The target is a protein containing an RNA polymerase alpha subunit C-terminal domain, and the sequence shown may be just one domain of it. The site, approached by an antibody Fv, spans two helical stretches and their adjoining loops.

Target sequence: MTTSSKNKRTCSQGHTYYKSSDCPTCPICEQDLKPENGFLSLLSAPARRALENHGITTLQELSNYSEKDILKFHGMGPASLPKLRTALEARGLSFKE

Starting Fv: VH: QVQLQESGPGLVKPSETLSLTCTVSGFIISKNVWHWVRQAPGKGLEWLGVIYIDAETEYNTPFTSRLTISVDTSKNQFSLKLSSVTAADTAVYYCARSKNLYFDHWGQGTLVTVSS VL: EIVLTQSPDFQSVTPKEKVTITCRASQSIHSNLHWYQQKPDQSPKLLIKHANKLQSGIPSRFSGSGSGTDFTLTINSLEAEDAATYYCQQGYSLPVTFGQGTKLEIK

The predicted pose of the binder on its target:
Amino acid sequence: MTTSSKNKRTCSQGHTYYKSSDCPTCPICEQDLKPENGFLSLLSAPARRALENHGITTLQELSNYSEKDILKFHGMGPASLPKLRTALEARGLSFKE
Amino acid sequence: QVQLQESGPGLVKPSETLSLTCTVSGFIISKNVWHWVRQAPGKGLEWLGVIYIDAETEYNTPFTSRLTISVDTSKNQFSLKLSSVTAADTAVYYCARSKNLYFDHWGQGTLVTVSS
Amino acid sequence: EIVLTQSPDFQSVTPKEKVTITCRASQSIHSNLHWYQQKPDQSPKLLIKHANKLQSGIPSRFSGSGSGTDFTLTINSLEAEDAATYYCQQGYSLPVTFGQGTKLEIK
Repeated sequence: MTTSSKNKRTCSQGHTYYKSSDCPTCPICEQDLKPENGFLSLLSAPARRALENHGITTLQELSNYSEKDILKFHGMGPASLPKLRTALEARGLSFKE
Repeated sequence: QVQLQESGPGLVKPSETLSLTCTVSGFIISKNVWHWVRQAPGKGLEWLGVIYIDAETEYNTPFTSRLTISVDTSKNQFSLKLSSVTAADTAVYYCARSKNLYFDHWGQGTLVTVSS
Repeated sequence: EIVLTQSPDFQSVTPKEKVTITCRASQSIHSNLHWYQQKPDQSPKLLIKHANKLQSGIPSRFSGSGSGTDFTLTINSLEAEDAATYYCQQGYSLPVTFGQGTKLEIK
């Protein structure tokens, strides 16, 4: 039996797509935006807004902050850090010391 | 004892494909981020592109239609193919590893001449 | 694309003197500015990362400063082996870009 083939998903930009995994990355956003911007879709709405309100929309910009700095943002909790760390590492980046 | 070493033909004819390989020791190729950078004789450094840990690539705008960067995990190598070359592609080609988009390890460079 | 402008293009300097090379970015790059030394027929060698962090194995006479758009490489008491071309490089965004280079010669 085939379901609609994959899990249907809607990203924060309104795109719908299908994936066979729980990966939150929207393939349409990755094509339309540079890869460093798609990481925001990994976050809860409060955490995403916290980064956006501090002008952090790319992984390069994120790498200018320490984990300690990020946790000071209203709406950011420690649960977001592993996701952000993984996104940074995939690009050969890390949080600031 | 990290070593990056470029290899490939030093002479390429116009309109053909320039093909280079970087052989890496001391790092696992699939756990690092790799770049190609070139330098025309007497000129500055020009970034060509990157291949990330997930094998995604990004290319500098002038090269998007001609450049392919790929990895061969079994050989611990990554490669460059630049199609439709002209004399303007004559340069020393470097492979490099980055951390936080600074280049801490470079190959020794290989001169590629495009001769009409 | 972020343009890096180095100054001066060329400098001839007496040994033991202090050398200052500047790099200005066309937009803020925070501390994502890195310095390289390149001697003739050699690959670039990382000197300074993140504007002011000395790379392991680099002599302490090299230092870097700045943030935002204005950055400086300083060689405090120049030595003969420091004759080379120096490049700044931004790692803030793709495409990666380099300054045009500063050629340093010994008088």

All structures and binding outcomes here are computer predictions from a model's assessment of the interface, not measurements. Numbering runs sequentially along each chain rather than by an antibody scheme. Each round alters, and is compared with, the best design so far, called the template.

In round 1, what follows from heavy-chain p.Asn100Val with light-chain p.Tyr92Lys? Asn100 in CDR-H3 hydrogen-bonds to target Gly92 and Ser94 and rests against Leu93; Tyr92 in CDR-L3 grazes target Gln60, Glu61 and Asn64.

Result: The predicted effect is strongly negative, with no reliable placement of the Fv. Valine lacks asparagine's hydrogen-bonding amide, but either substitution could be responsible.

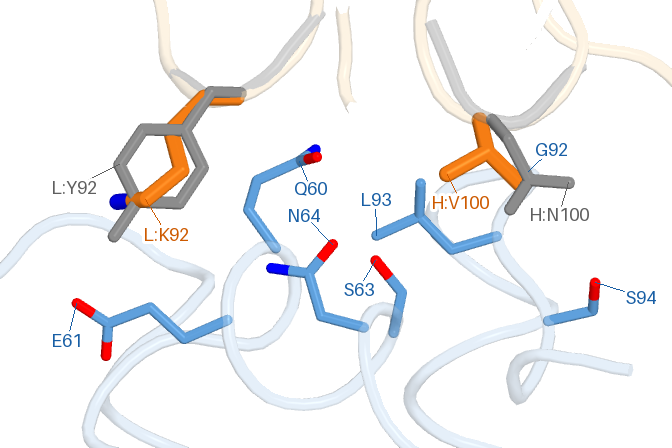
Heavy-chain p.Asn100Val and light-chain p.Tyr92Lys are overlaid on the earlier pose, with old side chains gray, new ones orange, and target residues, including Asn64 and Ser94, blue. Dashes in these pictures mark polar contacts in a single prediction; only those that persist from model to model count as bonds in the text.

How does round 2 fare with heavy-chain p.Tyr52Gly and light-chain p.Asn32Gln? Tyr52 in CDR-H2 lies against target Arg91, and Asn32 in CDR-L1 hydrogen-bonds to target Asn64.

Result: Computed binding goes down sharply, leaving no dependable pose. Removing the ring or lengthening the amide side chain may spoil the fit.

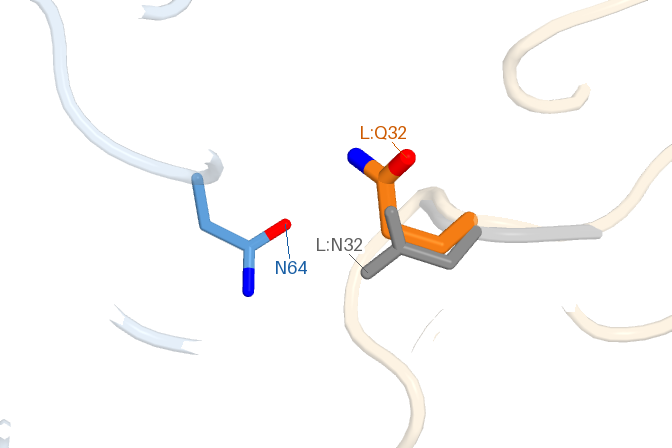
Light-chain p.Asn32Gln is overlaid on the earlier pose beside target Asn64.

What about heavy-chain p.Val33Ile and light-chain p.Tyr92Trp in round 3? Val33 in CDR-H1 touches target Arg91, while Tyr92 skims the target's Gln60 helix.

Result: The pair is predicted to be very damaging, and the pose becomes uncertain. Both add bulk, so crowding is possible.

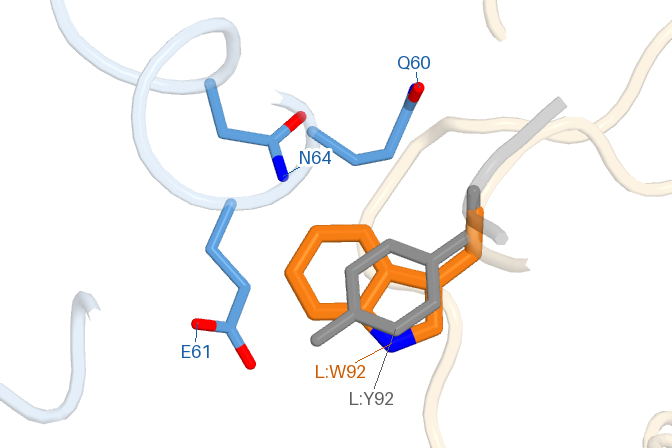
Light-chain p.Tyr92Trp appears with target Gln60, Glu61 and Asn64.

What does light-chain p.Tyr92His do alone in round 4, at that same lightly touching position?

Result: It is far inferior by the score, with no trustworthy pose. Tyrosine's faint contacts do not explain so large a loss.

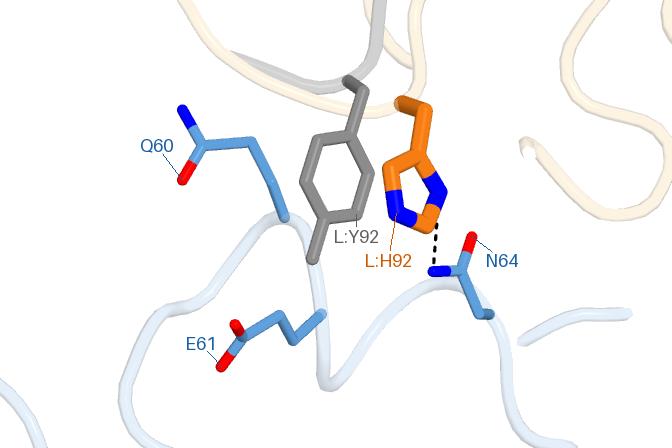
Light-chain p.Tyr92His appears with target Gln60, Glu61 and Asn64.

In round 5, what happens when heavy-chain p.Tyr52Ile replaces the ring lying against target Arg91?

Result: The modelled interaction gets much weaker, and no pose is convincing. A branched side chain probably cannot reproduce the flat surface tyrosine offers arginine.

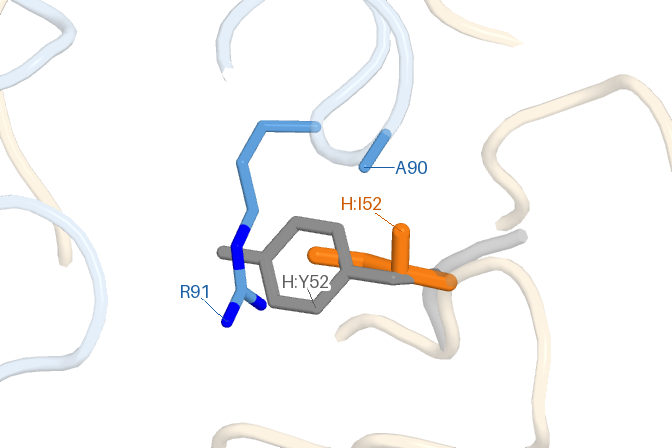
Heavy-chain p.Tyr52Ile is overlaid on the earlier pose near target Ala90 and Arg91.

How do light-chain p.His30Arg and p.Val96Leu perform in round 6? His30 in CDR-L1 leans on target Asn64; Val96 in CDR-L3 has no consistent target partner.

Result: They are predicted to be tolerated, with essentially no change, and the template stays. Arg30 touches and hydrogen-bonds to target Tyr65, Leu96 remains unengaged, and heavy-chain Leu101 meets target Leu93. The exchanged contacts may be of similar value.

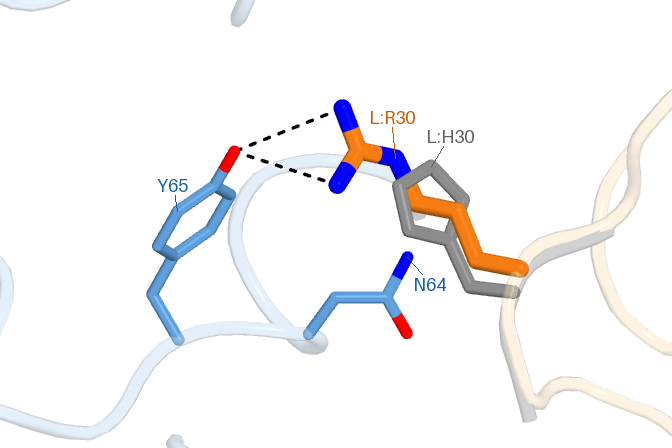
Light-chain p.His30Arg is shown with target Asn64 and Tyr65.

What comes of heavy-chain p.Tyr52Trp and p.Glu56Asp in round 7? Both CDR-H2 residues engage target Arg91, Glu56 through a salt bridge.

Result: Computed binding goes down steeply, and the Fv cannot be placed reliably. Tryptophan may be too large, or aspartate too short despite keeping the charge.

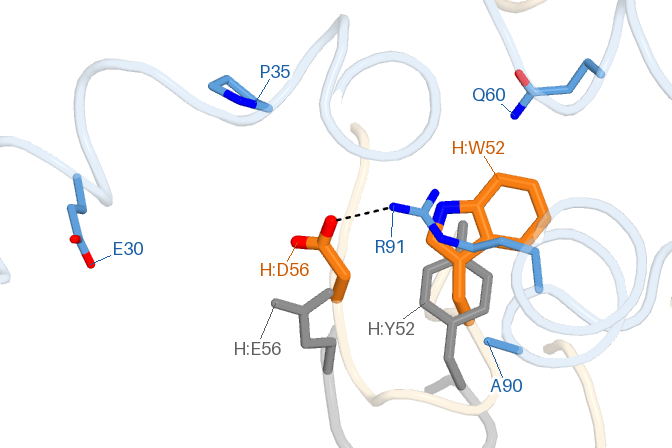
Heavy-chain p.Tyr52Trp and p.Glu56Asp appear with target residues including Gln60 and Arg91.

In round 8, what do light-chain p.Ser31Asp and p.Gly91Leu bring? Ser31 in CDR-L1 has no lasting contact, and Gly91 in CDR-L3 only brushes target Gln60.

Result: The predicted effect is positive, and this becomes the template. Asp31 forms a salt bridge with target Lys96, while Leu91 still just brushes Gln60. Heavy-chain Leu101 replaces Asn100 against target Leu93. The charge pair is a plausible cause, though it is not tested alone.

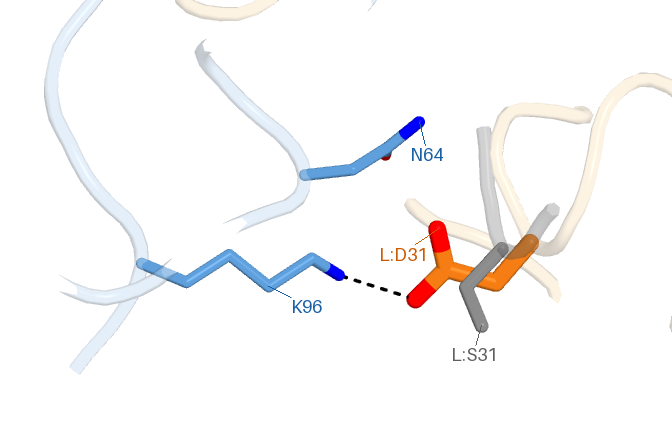
Light-chain p.Ser31Asp is shown with target Asn64 and Lys96.

How does round 9 turn out with heavy-chain p.Asn100Asp and light-chain p.Asp31Met? Asn100 hydrogen-bonds to target Gly92 and Ser94, and Asp31 pairs with target Lys96.

Result: The modelled interaction gets weaker. Asp100 keeps those hydrogen bonds, but Met31 finds no stable partner. The lost salt bridge, the new heavy-chain charge or both may be to blame.

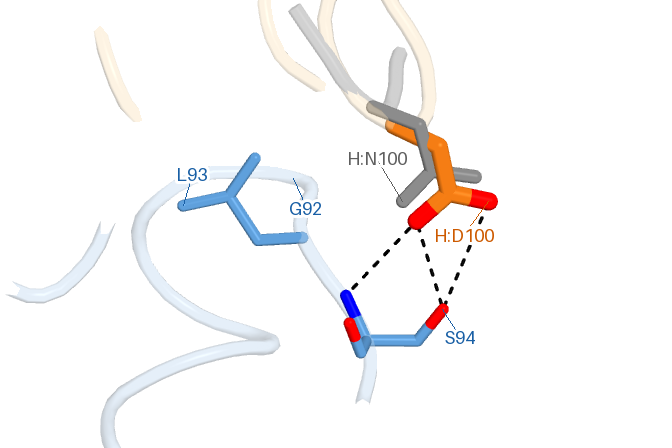
Heavy-chain p.Asn100Asp appears with target Gly92, Leu93 and Ser94.

What is the effect of heavy-chain p.Leu101Ser in round 10? This CDR-H3 leucine sits against target Gln60 and Leu93.

Result: Computed binding goes up, and the substitution joins the template. Ser101 only grazes target Gln60 and Asn64, but the Fv repositions. Heavy-chain Tyr52 now hydrogen-bonds to target Gln60 and touches Leu93, while heavy-chain Val33 moves from target Arg91 to Gly92. Heavy-chain Glu56 loses its salt bridge, and Ile53 its backbone bond to target Ala90. The smaller side chain may let the Fv settle better overall.

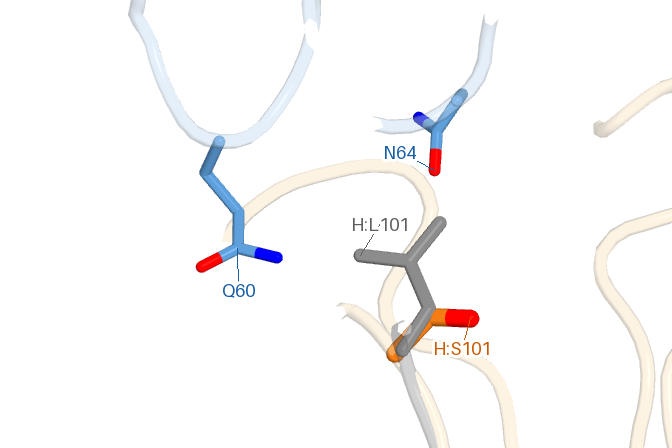
Heavy-chain p.Leu101Ser appears near target Gln60 and Asn64, with the old binder overlaid on the new pose.

In round 11, what about heavy-chain p.Asn100Asp with light-chain p.Tyr92Gln? Asn100 now hydrogen-bonds to target Gln60, Ser63 and Ser94, and Tyr92 to target Asn64 and Tyr65.

Result: The variant is inferior by the score. Asp100 bonds to target Gly92 and Ser94, and Gln92 to target Glu61 and Asn64. The pose moves and heavy-chain Tyr52 loses its new contacts, which may explain the decline.

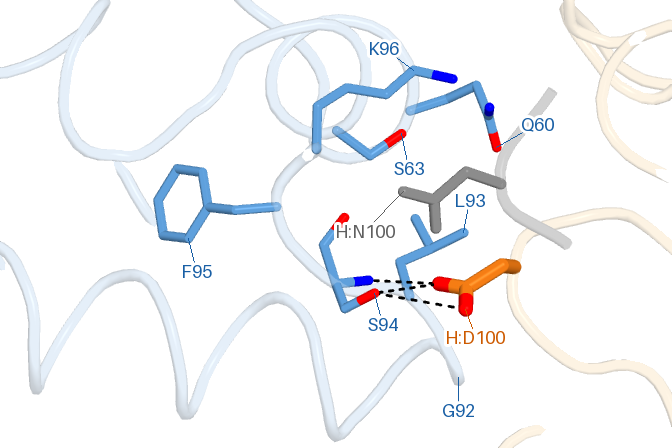
Heavy-chain p.Asn100Asp is shown with target residues including Gly92 and Ser94.

What does heavy-chain p.Asp54Gly do in round 12? Asp54 in CDR-H2 lies against target Arg91 and forms a salt bridge with it.

Result: It is predicted to be severely damaging. Gly54 holds no contact, the Fv shifts, and heavy-chain Tyr52 and Ile53 lose hydrogen bonds. Although heavy-chain Glu56 regains its bridge to target Arg91, Asp54 seems needed to anchor the template's pose.

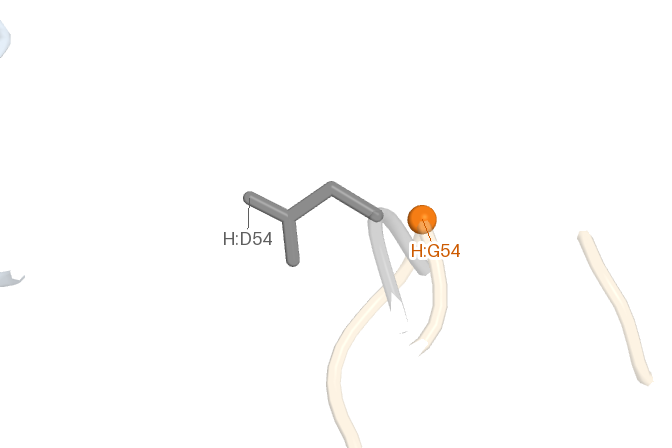
Heavy-chain p.Asp54Gly is shown with the old binder overlaid on the new pose and no target residue close enough to draw.

How do light-chain p.Asp31Lys and p.Leu91Arg fare in round 13? Asp31 pairs with target Lys96, and Leu91 now rests on target Gln60.

Result: The modelled interaction gets far weaker. Arg91 of the light chain hydrogen-bonds to target Gln60 and Ser63, but Lys31 disengages and heavy-chain Tyr52 loses contacts as the pose changes. Repulsion from target Lys96 may contribute.

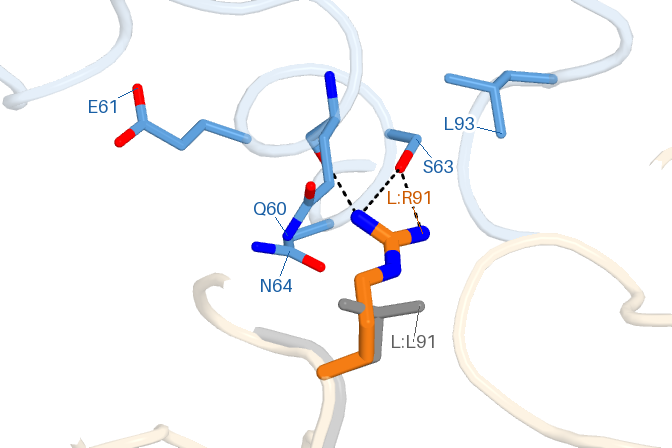
Light-chain p.Leu91Arg appears near target Gln60 and Ser63, with the old binder overlaid on the new pose.

What if round 14 pairs light-chain p.Leu91Arg, beside target Gln60, with heavy-chain p.Glu58Thr? Glu58 in CDR-H2 sits near the like-charged target Glu36.

Result: The predicted effect is strongly negative. Thr58 grazes target Glu36, and the new arginine hydrogen-bonds to target Gln60 while heavy-chain Tyr52 stops doing so. Competition for Gln60 may outweigh any relief of repulsion.

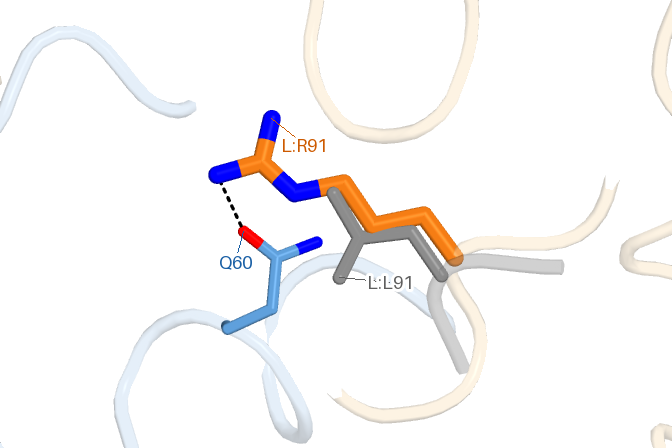
Light-chain p.Leu91Arg is shown with target Gln60.

In round 15, how does heavy-chain p.Asn100Asp behave alone? Asn100's partners include the backbone of target Ser63 and Ser94.

Result: Computed binding goes down. The pose shifts, leaving Asp100 only a glancing contact with target Gln60. Aspartate's side chain cannot donate hydrogen bonds to backbone carbonyls, which probably matters here.

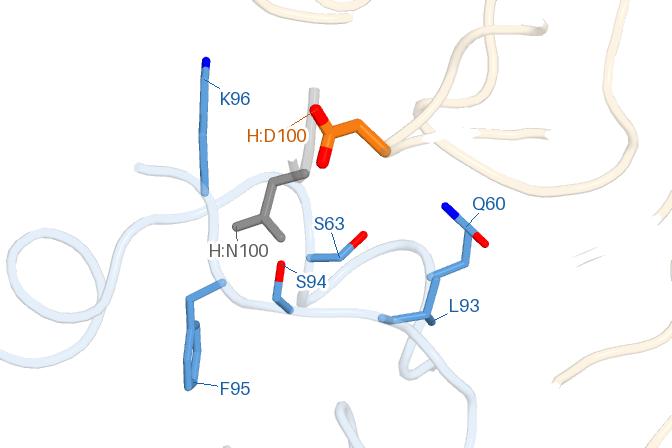
Heavy-chain p.Asn100Asp appears with target residues including Gln60, Ser63 and Ser94.

What follows in round 16 from light-chain p.Asp31Asn and p.Leu91Gly, which replace the partners of target Lys96 and Gln60?

Result: The pair is predicted to be damaging. Asn31 offers Lys96 a hydrogen bond instead of a salt bridge, and Gly91 merely skims target Gln60 and Asn64. Losing charge, packing or both could account for this.

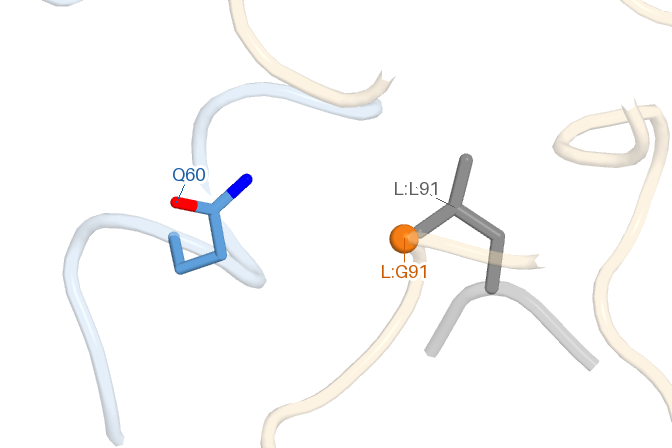
Light-chain p.Leu91Gly is shown with target Gln60.

How does round 17 go with light-chain p.Asn32Ser and p.Tyr92His? Asn32 and Tyr92 both lie against target Asn64; Tyr92 also bonds to it through its own backbone and hydrogen-bonds to target Tyr65.

Result: The pair is predicted to be advantageous and is carried forward. Ser32 hydrogen-bonds to target Asn64, and His92 retains only the backbone bond. Since histidine alone fares badly in round 4, its effect probably depends on Ser32 or the altered template.

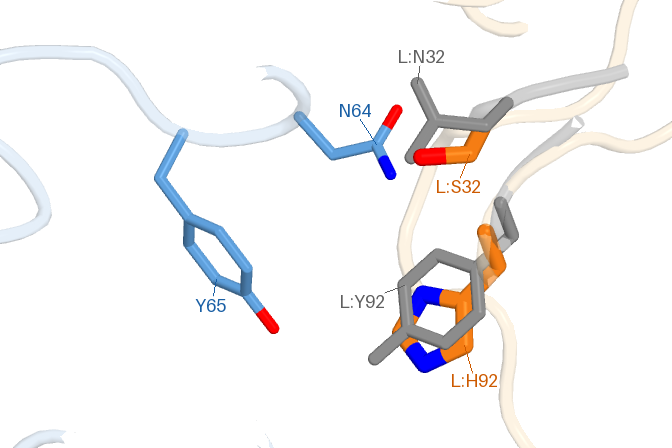
Light-chain p.Asn32Ser and p.Tyr92His appear with target Asn64 and Tyr65.

Which design is best overall? The round 17 design is far superior to the start by the score, with a confidently predicted interface. It carries heavy-chain p.Leu101Ser and light-chain p.Ser31Asp, p.Asn32Ser, p.Gly91Leu and p.Tyr92His.

Final Fv: VH: QVQLQESGPGLVKPSETLSLTCTVSGFIISKNVWHWVRQAPGKGLEWLGVIYIDAETEYNTPFTSRLTISVDTSKNQFSLKLSSVTAADTAVYYCARSKNSYFDHWGQGTLVTVSS VL: EIVLTQSPDFQSVTPKEKVTITCRASQSIHDSLHWYQQKPDQSPKLLIKHANKLQSGIPSRFSGSGSGTDFTLTINSLEAEDAATYYCQQLHSLPVTFGQGTKLEIK

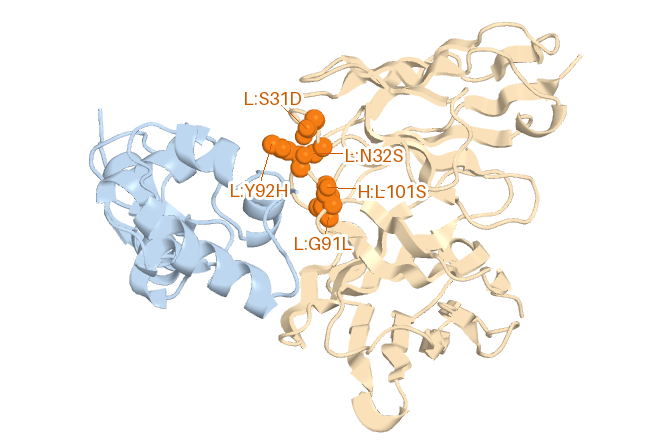
The final complex shows the target in pale blue, the binder in pale orange, and side chains changed from the start as orange spheres.

What does this target want from a binder? On the heavy chain, the predictions favor surrounding target Arg91 with the aromatic Tyr52, hydrophobic Ile53 and acidic Asp54, with Tyr52 also reaching target Gln60 and Leu93. They favor a neutral amide at position 100 for target Ser63 and Ser94, and a small polar residue at 101.

On the light chain, they favor an acid at 31 facing target Lys96, leucine at 91 against target Gln60, and Ser32 together with His92 hydrogen-bonding to target Asn64, though these preferences come from paired substitutions.

The predictions argue against replacing heavy-chain Tyr52 or Asp54, putting an acid at heavy-chain 100 and, less certainly, adding positive charge at light-chain 31 or 91. Light-chain 92 is best judged afresh whenever its neighbours or the pose change.